User: A methionine sits on a helix beside an exposed strand edge in my target, a thioesterase domain-containing protein. How does my 75-residue minibinder meet that site?

Target: MGFSTLLCAMSKPLEIVAETETPDAGAAQARIGLDEFRELLDRLHPFAAVLGIEILDIGYGRATLRLPPSPANQRLGGIVAGPMLMGLADLALYAAVVGATGVAESVTASLTINFLRGAPAGGIIARARILKTGRMTAGEALLLPEGGGDPVAQVVSTWSVPRKSG

Starting binder: GELELEVRGYIAKGTWERTEDGDDANYDVIIYDPDGNKVSTVHMHVFIDPDVSDFELSSTLLLAAEFLIMFYIAQ

Backbone model:
């Protein structure tokens, strides 16, 4: 709580701002396209389709995914929503990691999700971004109600990204 | 509460614990590879209704552990 506030509210980094930066025009390109990532998930993680998770956008080191409202996702009451939201967050971070690295064999090394408030009815959006690439890749995500409002969960994560020899 | 499951040589060990105030639960899941190395940890901090049953907390832990281990073995 306090530490997360310091990361979000304080400090040091904030004003860097480069709004004039040309974000994707000729710079880092996503290492996987949206259709290619959907095919990857169908092959490697078929339960993402069972959950109804939609992939809205993938860029270099970022991704936006959606968990639509569904009785199946809330079958065990509010408690069950936690694991579904954790799954959404993990997939969103995975997408961002592959978007930055191109390495489909990347795996979660650690993930912490803090649920901040109850999830309202409706869809939930996960917005993930990678903070640092490398064999240990670090990222974060927020889970947001689709209709607007404050985040329902805050996520920090590290990923193991294998090197490919060859 | 706790559980363990094994899929294709990977082991997920999970625990849940209500906080002292009873308003939250903490879940922890650790994934071990077939050689016994810890390869992943996940922590969830969740608000709960104080009336939620231990069965519901255990069911949540099971779903979380299954999600995580399936992501690992699919790689």
């Amino acid at each position: 709580m306090g530490f997360s506030t310091l990361l979000c509210a304080m400090s040091k980094p904030l004003e860097i701002v480069a709004e004039t930066e040309t974000p994707d025009a000729g710079a880092a390109q996503a290492r996987i396209g949206l259709d290619e990532f959907r095919e990857l998930l169908d092959r490697l993680h078929p339960f993402a389709a069972v959950l109804g998770i939609e992939i809205l956008d993938i860029g270099y080191g970022r991704a936006t995914l959606r968990l639509p409202p569904s009785p199946a996702n809330q079958r065990l009451g509010g408690i069950v929503a936690g694991p579904m939201l954790m799954g959404l967050a993990d997939l969103a971070l995975y997408a961002a990691v592959v978007g930055a690295t191109g390495v489909a064999e990347s795996v979660t090394a650690s993930l912490t999700i803090n649920f901040l408030r109850g999830a309202p009815a409706g869809g939930i959006i996960a917005r993930a971004r990678i903070l640092k690439t490398g064999r240990m890749t670090a990222g974060e995500a927020l889970l947001l109600p689709e209709g607007g409002g404050d985040p329902v969960a805050q996520v920090v994560s590290t990923w193991s990204v294998p090197r490919k020899s060859g | 509460g706790e559980l363990e499951l094994e899929v294709r040589g990977y082991i997920a060990k999970g625990t849940w614990e209500r906080t002292e105030d009873g308003d939250d639960a903490n879940y922890d899941v650790i994934i071990y590879d077939p050689d016994g190395n810890k390869v992943s940890t996940v922590h969830m901090h969740v608000f709960i209704d104080p009336d939620v049953s231990d069965f519901e907390l255990s069911s949540t832990l099971l779903l979380a552990a299954e999600f995580l281990i399936m992501f690992y073995i699919a790689q």

Expert: The binder's fourth strand pairs with the target's strand from A109 to F115, while its first helix lies across target P83, F47 and that methionine, M86. All structures and binding outcomes here are computed, with no experiment behind them.

User: The first trial combines H45→Y and A74→M. Binder H45 makes backbone hydrogen bonds with target I113 and F115, and loop residue A74 touches target L44. What is the expected effect on binding?

Expert: Likely much impaired. The variant has no reliable pose, so neither mutation can be singled out. The start remains the baseline, meaning the best design so far.

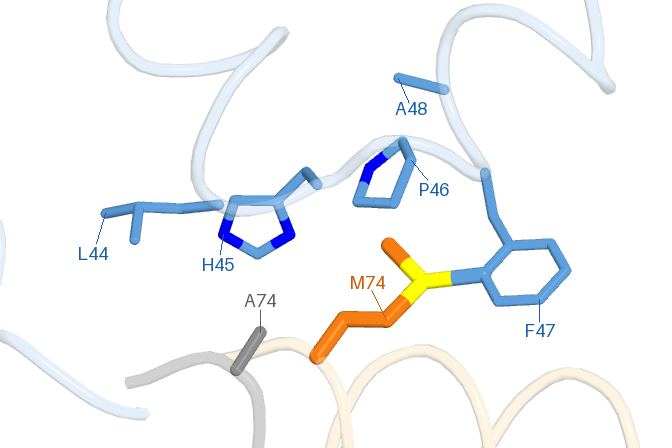
A74→M near target L44 and H45, with the old side chain gray, the new one orange and target residues blue. The close-ups each come from a single predicted structure, whose polar contacts are dashed; the text goes by what most predictions agree on, which may be fewer bonds.

User: Binder M44, on the pairing strand, contacts target M86 and I113, and helix residue T60 meets target I79 and P83. Do M44→K and T60→V together weaken predicted binding?

Expert: Yes, greatly, and no convincing pose emerges. Burying lysine's charge among nonpolar side chains is a plausible cause, though this trial cannot separate the mutations.

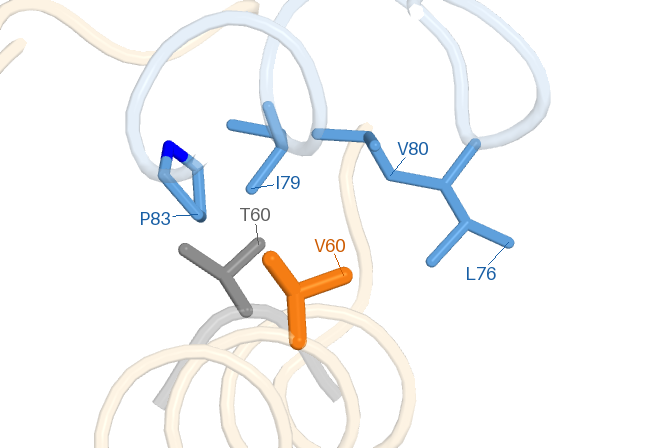
T60→V, overlaid on the earlier design's pose, near target I79 and P83.

User: Binder Q75, the last residue, rests against target E105 and V107. Is predicted binding preserved, improved or reduced after Q75→W?

Expert: Preserved. Tryptophan lies against target L44 instead, perhaps trading one peripheral contact for another. The baseline keeps glutamine.

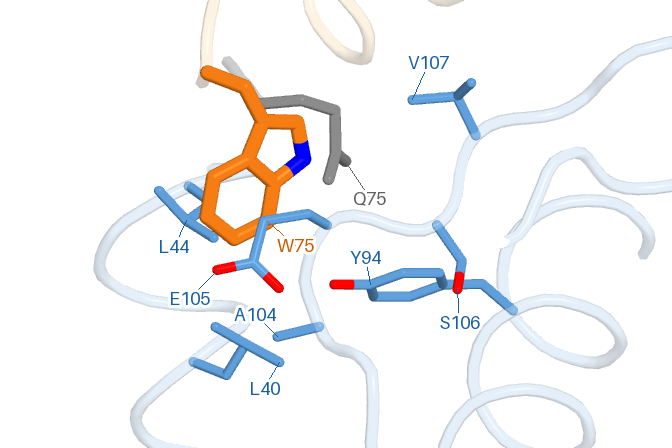
Q75→W with target L44, E105 and V107.

User: Binder L57, in the helix, has no consistent target contact. What is expected of L57→S?

Expert: Binding is likely far weaker, with no dependable pose. Target contacts don't explain this; leucine may support the binder's own fold in a way that small, polar serine cannot.

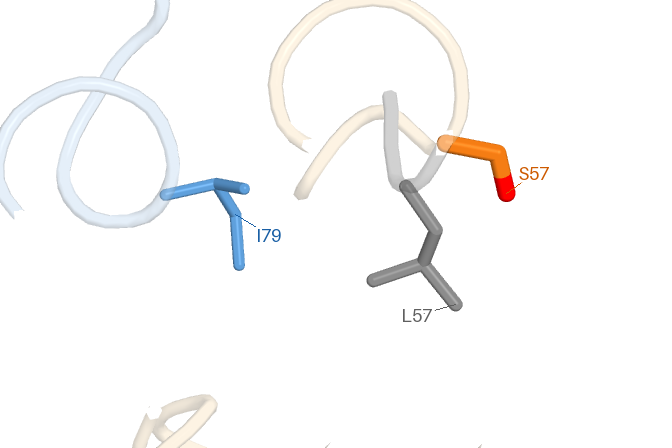
L57→S, overlaid on the earlier design's pose, near target I79.

User: Binder F71, late in the helix, touches target H45. Does F71→R make a weaker binder?

Expert: No, predicted binding is about unchanged. Arginine hydrogen-bonds to target H45, touches L91 and forms a salt bridge with D90. These gains may only repay the cost of taking a charge out of water, and the baseline stays.

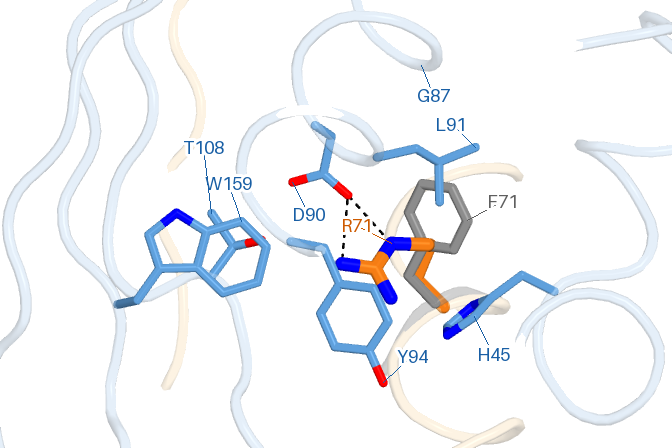
F71→R with target H45, D90 and L91.

User: Binder S40, on the strand, hydrogen-bonds to the backbone of target T108. Does binding hold, rise or fall with S40→F?

Expert: It is predicted to fall. Phenylalanine leans on target T108 and A109, but its side chain cannot make that hydrogen bond, which appears to be worth more.

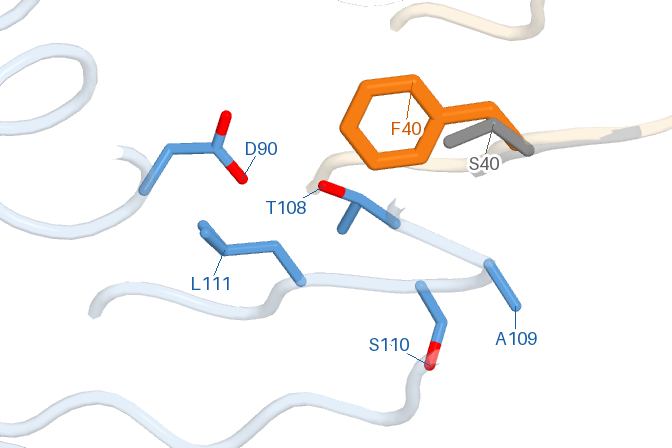
S40→F with target T108 and A109.

User: Further along the strand, binder F47 lies against target F115, L116 and R117. What is the outlook for F47→D?

Expert: Binding is expected to be severely impaired, and the binder cannot be placed reliably. Aspartate probably suits this largely nonpolar patch poorly, despite the nearby arginine.

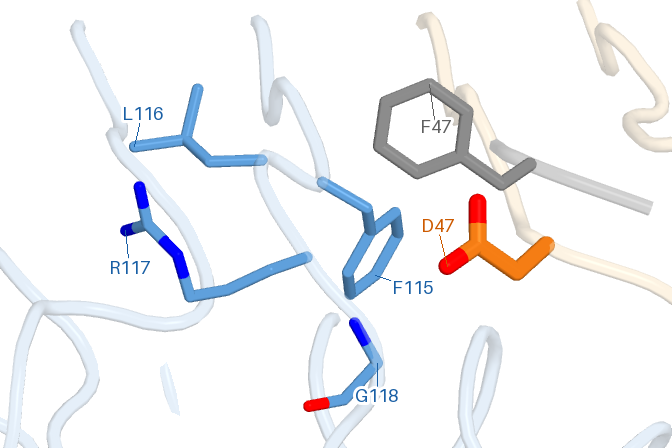
Binder F47→D with target F115, L116 and R117.

User: Binder L68, in the helix, touches target M86. Does L68→F weaken binding?

Expert: No, it is predicted to be far stronger. Phenylalanine keeps target M86 and reaches T108. Binder V42 now also meets target M86, and binder A64 and F67 meet target P83, although binder A74 leaves target L44. The larger ring seems to fill spare room and settle the helix. This becomes the baseline.

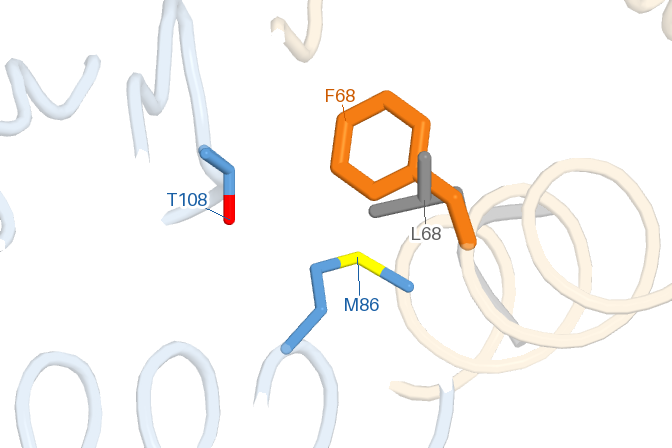
L68→F with target M86 and T108.

User: Binder T60 sits against target I79 and P83. Is binding preserved, improved or reduced by T60→R?

Expert: Reduced, in the prediction. Arginine keeps target I79 but loses P83, while binder M44 gains target G82 and binder V42 loses target M86. A long, charged side chain may fit poorly where the helix runs close to the target. Threonine stays.

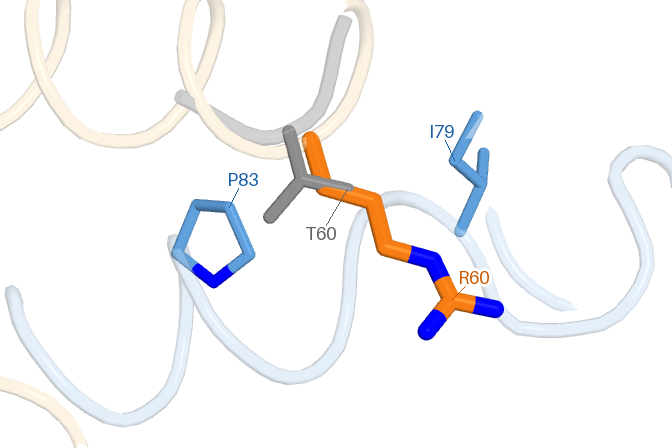
T60→R with target I79 and P83.

User: In the binder's helix, E56 contacts target I79 and Y72 contacts target V107. How should E56→N with Y72→F compare with the baseline?

Expert: Predicted binding is much worse. Asparagine only grazes target G77, and phenylalanine sits against target H45, D90 and L91. Binder V42 loses target M86, and binder L63 loses target V80. The helix may have shifted, but either mutation could be responsible, and neither is kept.

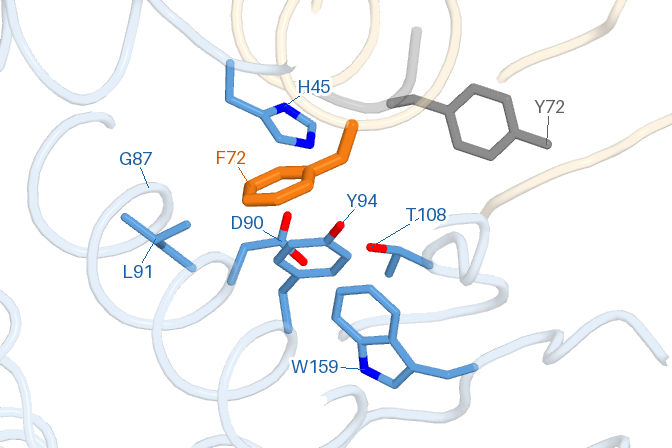
Y72→F with target H45, D90 and L91.

User: Binder F67, in the helix, touches target L51, P83 and M84. Does F67→I give a weaker binder?

Expert: No, a stronger one is predicted. Isoleucine holds target P83 and M84 and exchanges L51 for F47 and M86. Binder M44 also gains target G82, and binder F71 gains target A48. A compact, branched side chain may let the helix nestle closer. The baseline now includes I67.

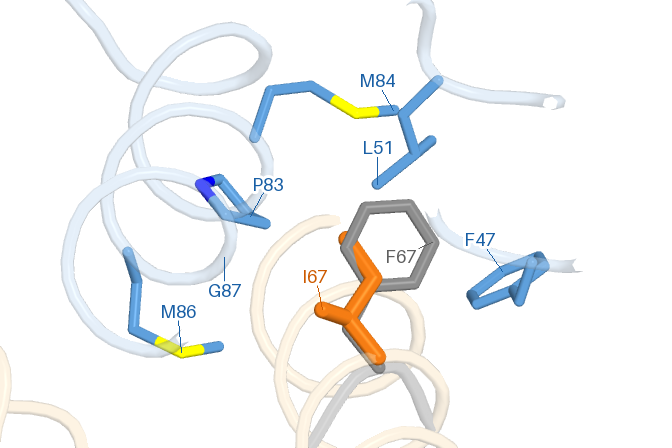
F67→I with target F47, L51, P83, M84 and M86.

User: A turn earlier, binder L63 rests on target P83. Does L63→K maintain, raise or lower binding?

Expert: Modelled binding is maintained. Lysine still touches target P83, probably through its hydrocarbon stem, leaving the charge in water. The baseline keeps leucine.

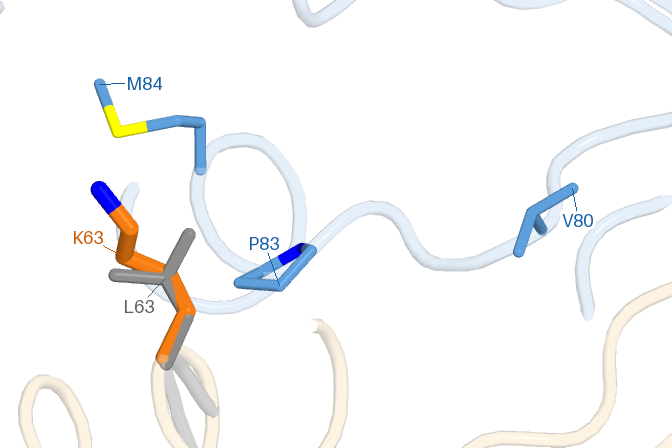
L63→K with target V80, P83 and M84.

User: Binder F68 contacts target M86 and T108. What is the expected outcome of F68→M?

Expert: Binding is likely impaired. Methionine keeps target M86 but touches D90 in place of T108. Binder A64 gains target M86, and binder M44 loses target G82. Like leucine, methionine seems to fill this space less well than a broad, rigid ring, so F68 stays.

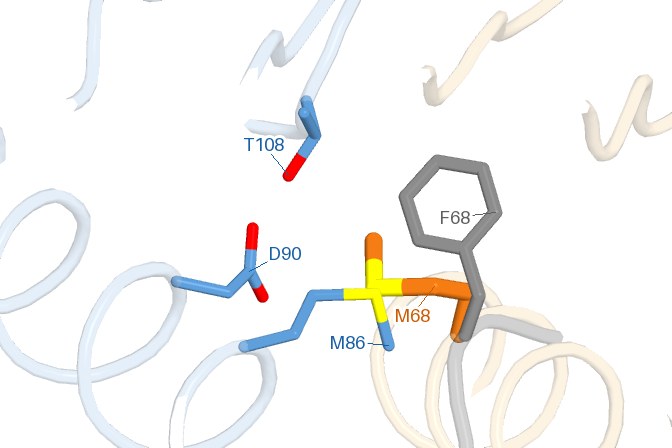
F68→M with target M86, D90 and T108.

User: Back at binder F47, against target F115, L116 and R117, does F47→I weaken binding?

Expert: No, computed binding is about level, although isoleucine touches only target L116. Taken with the aspartate result, this suggests that nonpolar character matters more here than the ring. The baseline is unchanged.

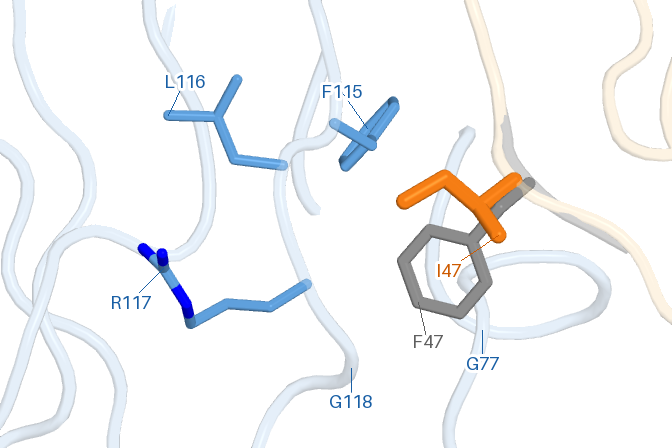
Binder F47→I with target F115, L116 and R117.

User: In this baseline, binder Q75 touches target H45, Y94, V107 and W159 and hydrogen-bonds to D90. Is binding preserved, improved or reduced following Q75→R?

Expert: Preserved, by prediction. Arginine forms a salt bridge with target D90, hydrogen-bonds to H45 and T108, and lies against H45, Y94 and W159. As with tryptophan, new contacts bring no clear gain, perhaps because the chain end is mobile. Glutamine stays.

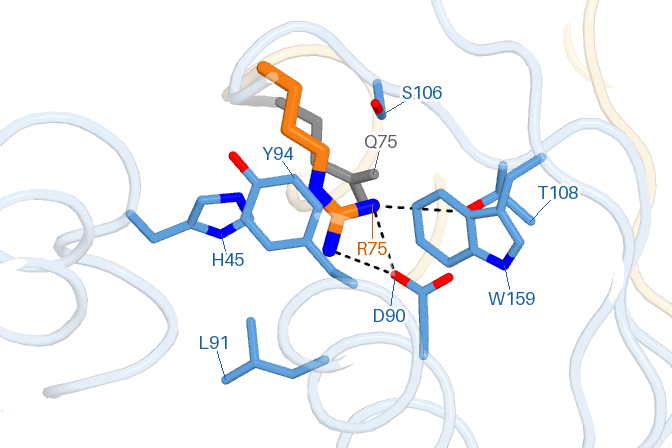
Q75→R with target H45, D90, Y94, T108 and W159.

User: Binder V42, on the strand, touches target M86 and L111, while binder F71 now meets target H45, F47, A48, L51, G87 and D90. What is expected of V42→L with F71→L?

Expert: Binding is likely improved. Binder L42 keeps the same partners, as does L71, whose link to target H45 becomes a backbone hydrogen bond. Binder I67 gains target L51, and the backbones of binder Q75 and target L44 form a hydrogen bond. Binder M44 loses target G82 and P83, and binder A74 loses target H45. More bulk on the strand and less on the helix may fit the surface better, but neither mutation can take the credit alone. Both enter the baseline.

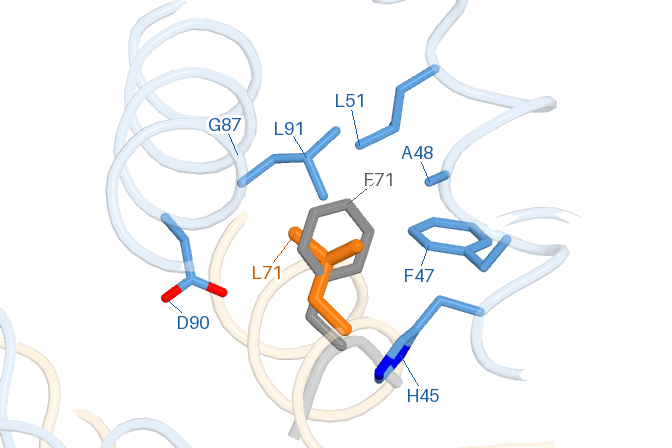
F71→L with target H45, F47, A48, L51, G87 and D90.

User: Binder H45 pairs through its backbone with target I113 and F115. Does H45→Y alone weaken binding?

Expert: No, predicted binding is much the same, and the baseline stands. Tyrosine keeps the pairing and touches target N114. Binder F47 gains target F115 and R117, while binder E56 loses a salt bridge with target R75. This position probably works mainly through its backbone. That casts suspicion on A74→M in the first trial, though the surrounding design has since changed.

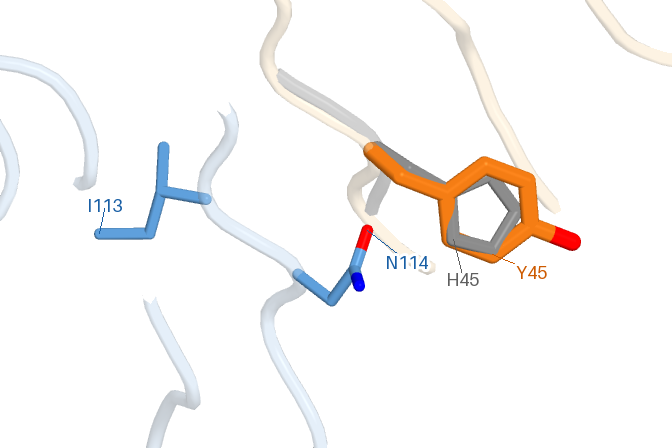
Binder H45→Y with target I113 and N114.

User: Which design ranks best overall?

Expert: The one carrying V42→L, F67→I, L68→F and F71→L. It ranks far above the start, with a confidently predicted interface.

Its sequence: GELELEVRGYIAKGTWERTEDGDDANYDVIIYDPDGNKVSTLHMHVFIDPDVSDFELSSTLLLAAEIFIMLYIAQ

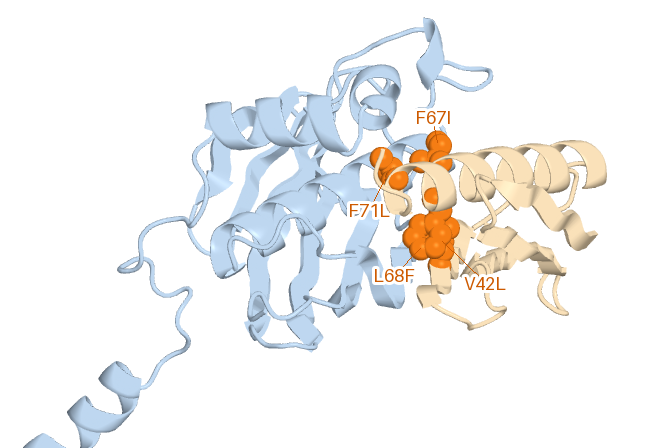
The whole final complex, with the target pale blue, the binder pale orange and side chains that differ from the start as orange spheres.

User: What does this target want from a binder?

Expert: The predictions favor a paired strand beside a closely fitted nonpolar helix. Binder T41, H43 and H45 bond to the target backbone from A109 to F115, and small, polar S40 bonds to the backbone of target T108. Nonpolar binder L42, M44 and V46 cover target M86, L111, I113 and F115.

On the binder's helix, they favor an aromatic ring at 68 against target M86 and T108, compact isoleucine at 67 among target F47, P83, M84 and M86, and threonine over arginine at 60. Leucines at binder 42 and 71 are favored as a pair, while positions 45, 63 and 75 appear more forgiving.

The predictions argue against a bulky ring at binder 40, aspartate at 47 and serine at 57, even though that last position makes no steady target contact. M44→K, T60→V, E56→N, Y72→F and A74→M also call for caution, although each fares badly only as part of a pair and is untested alone.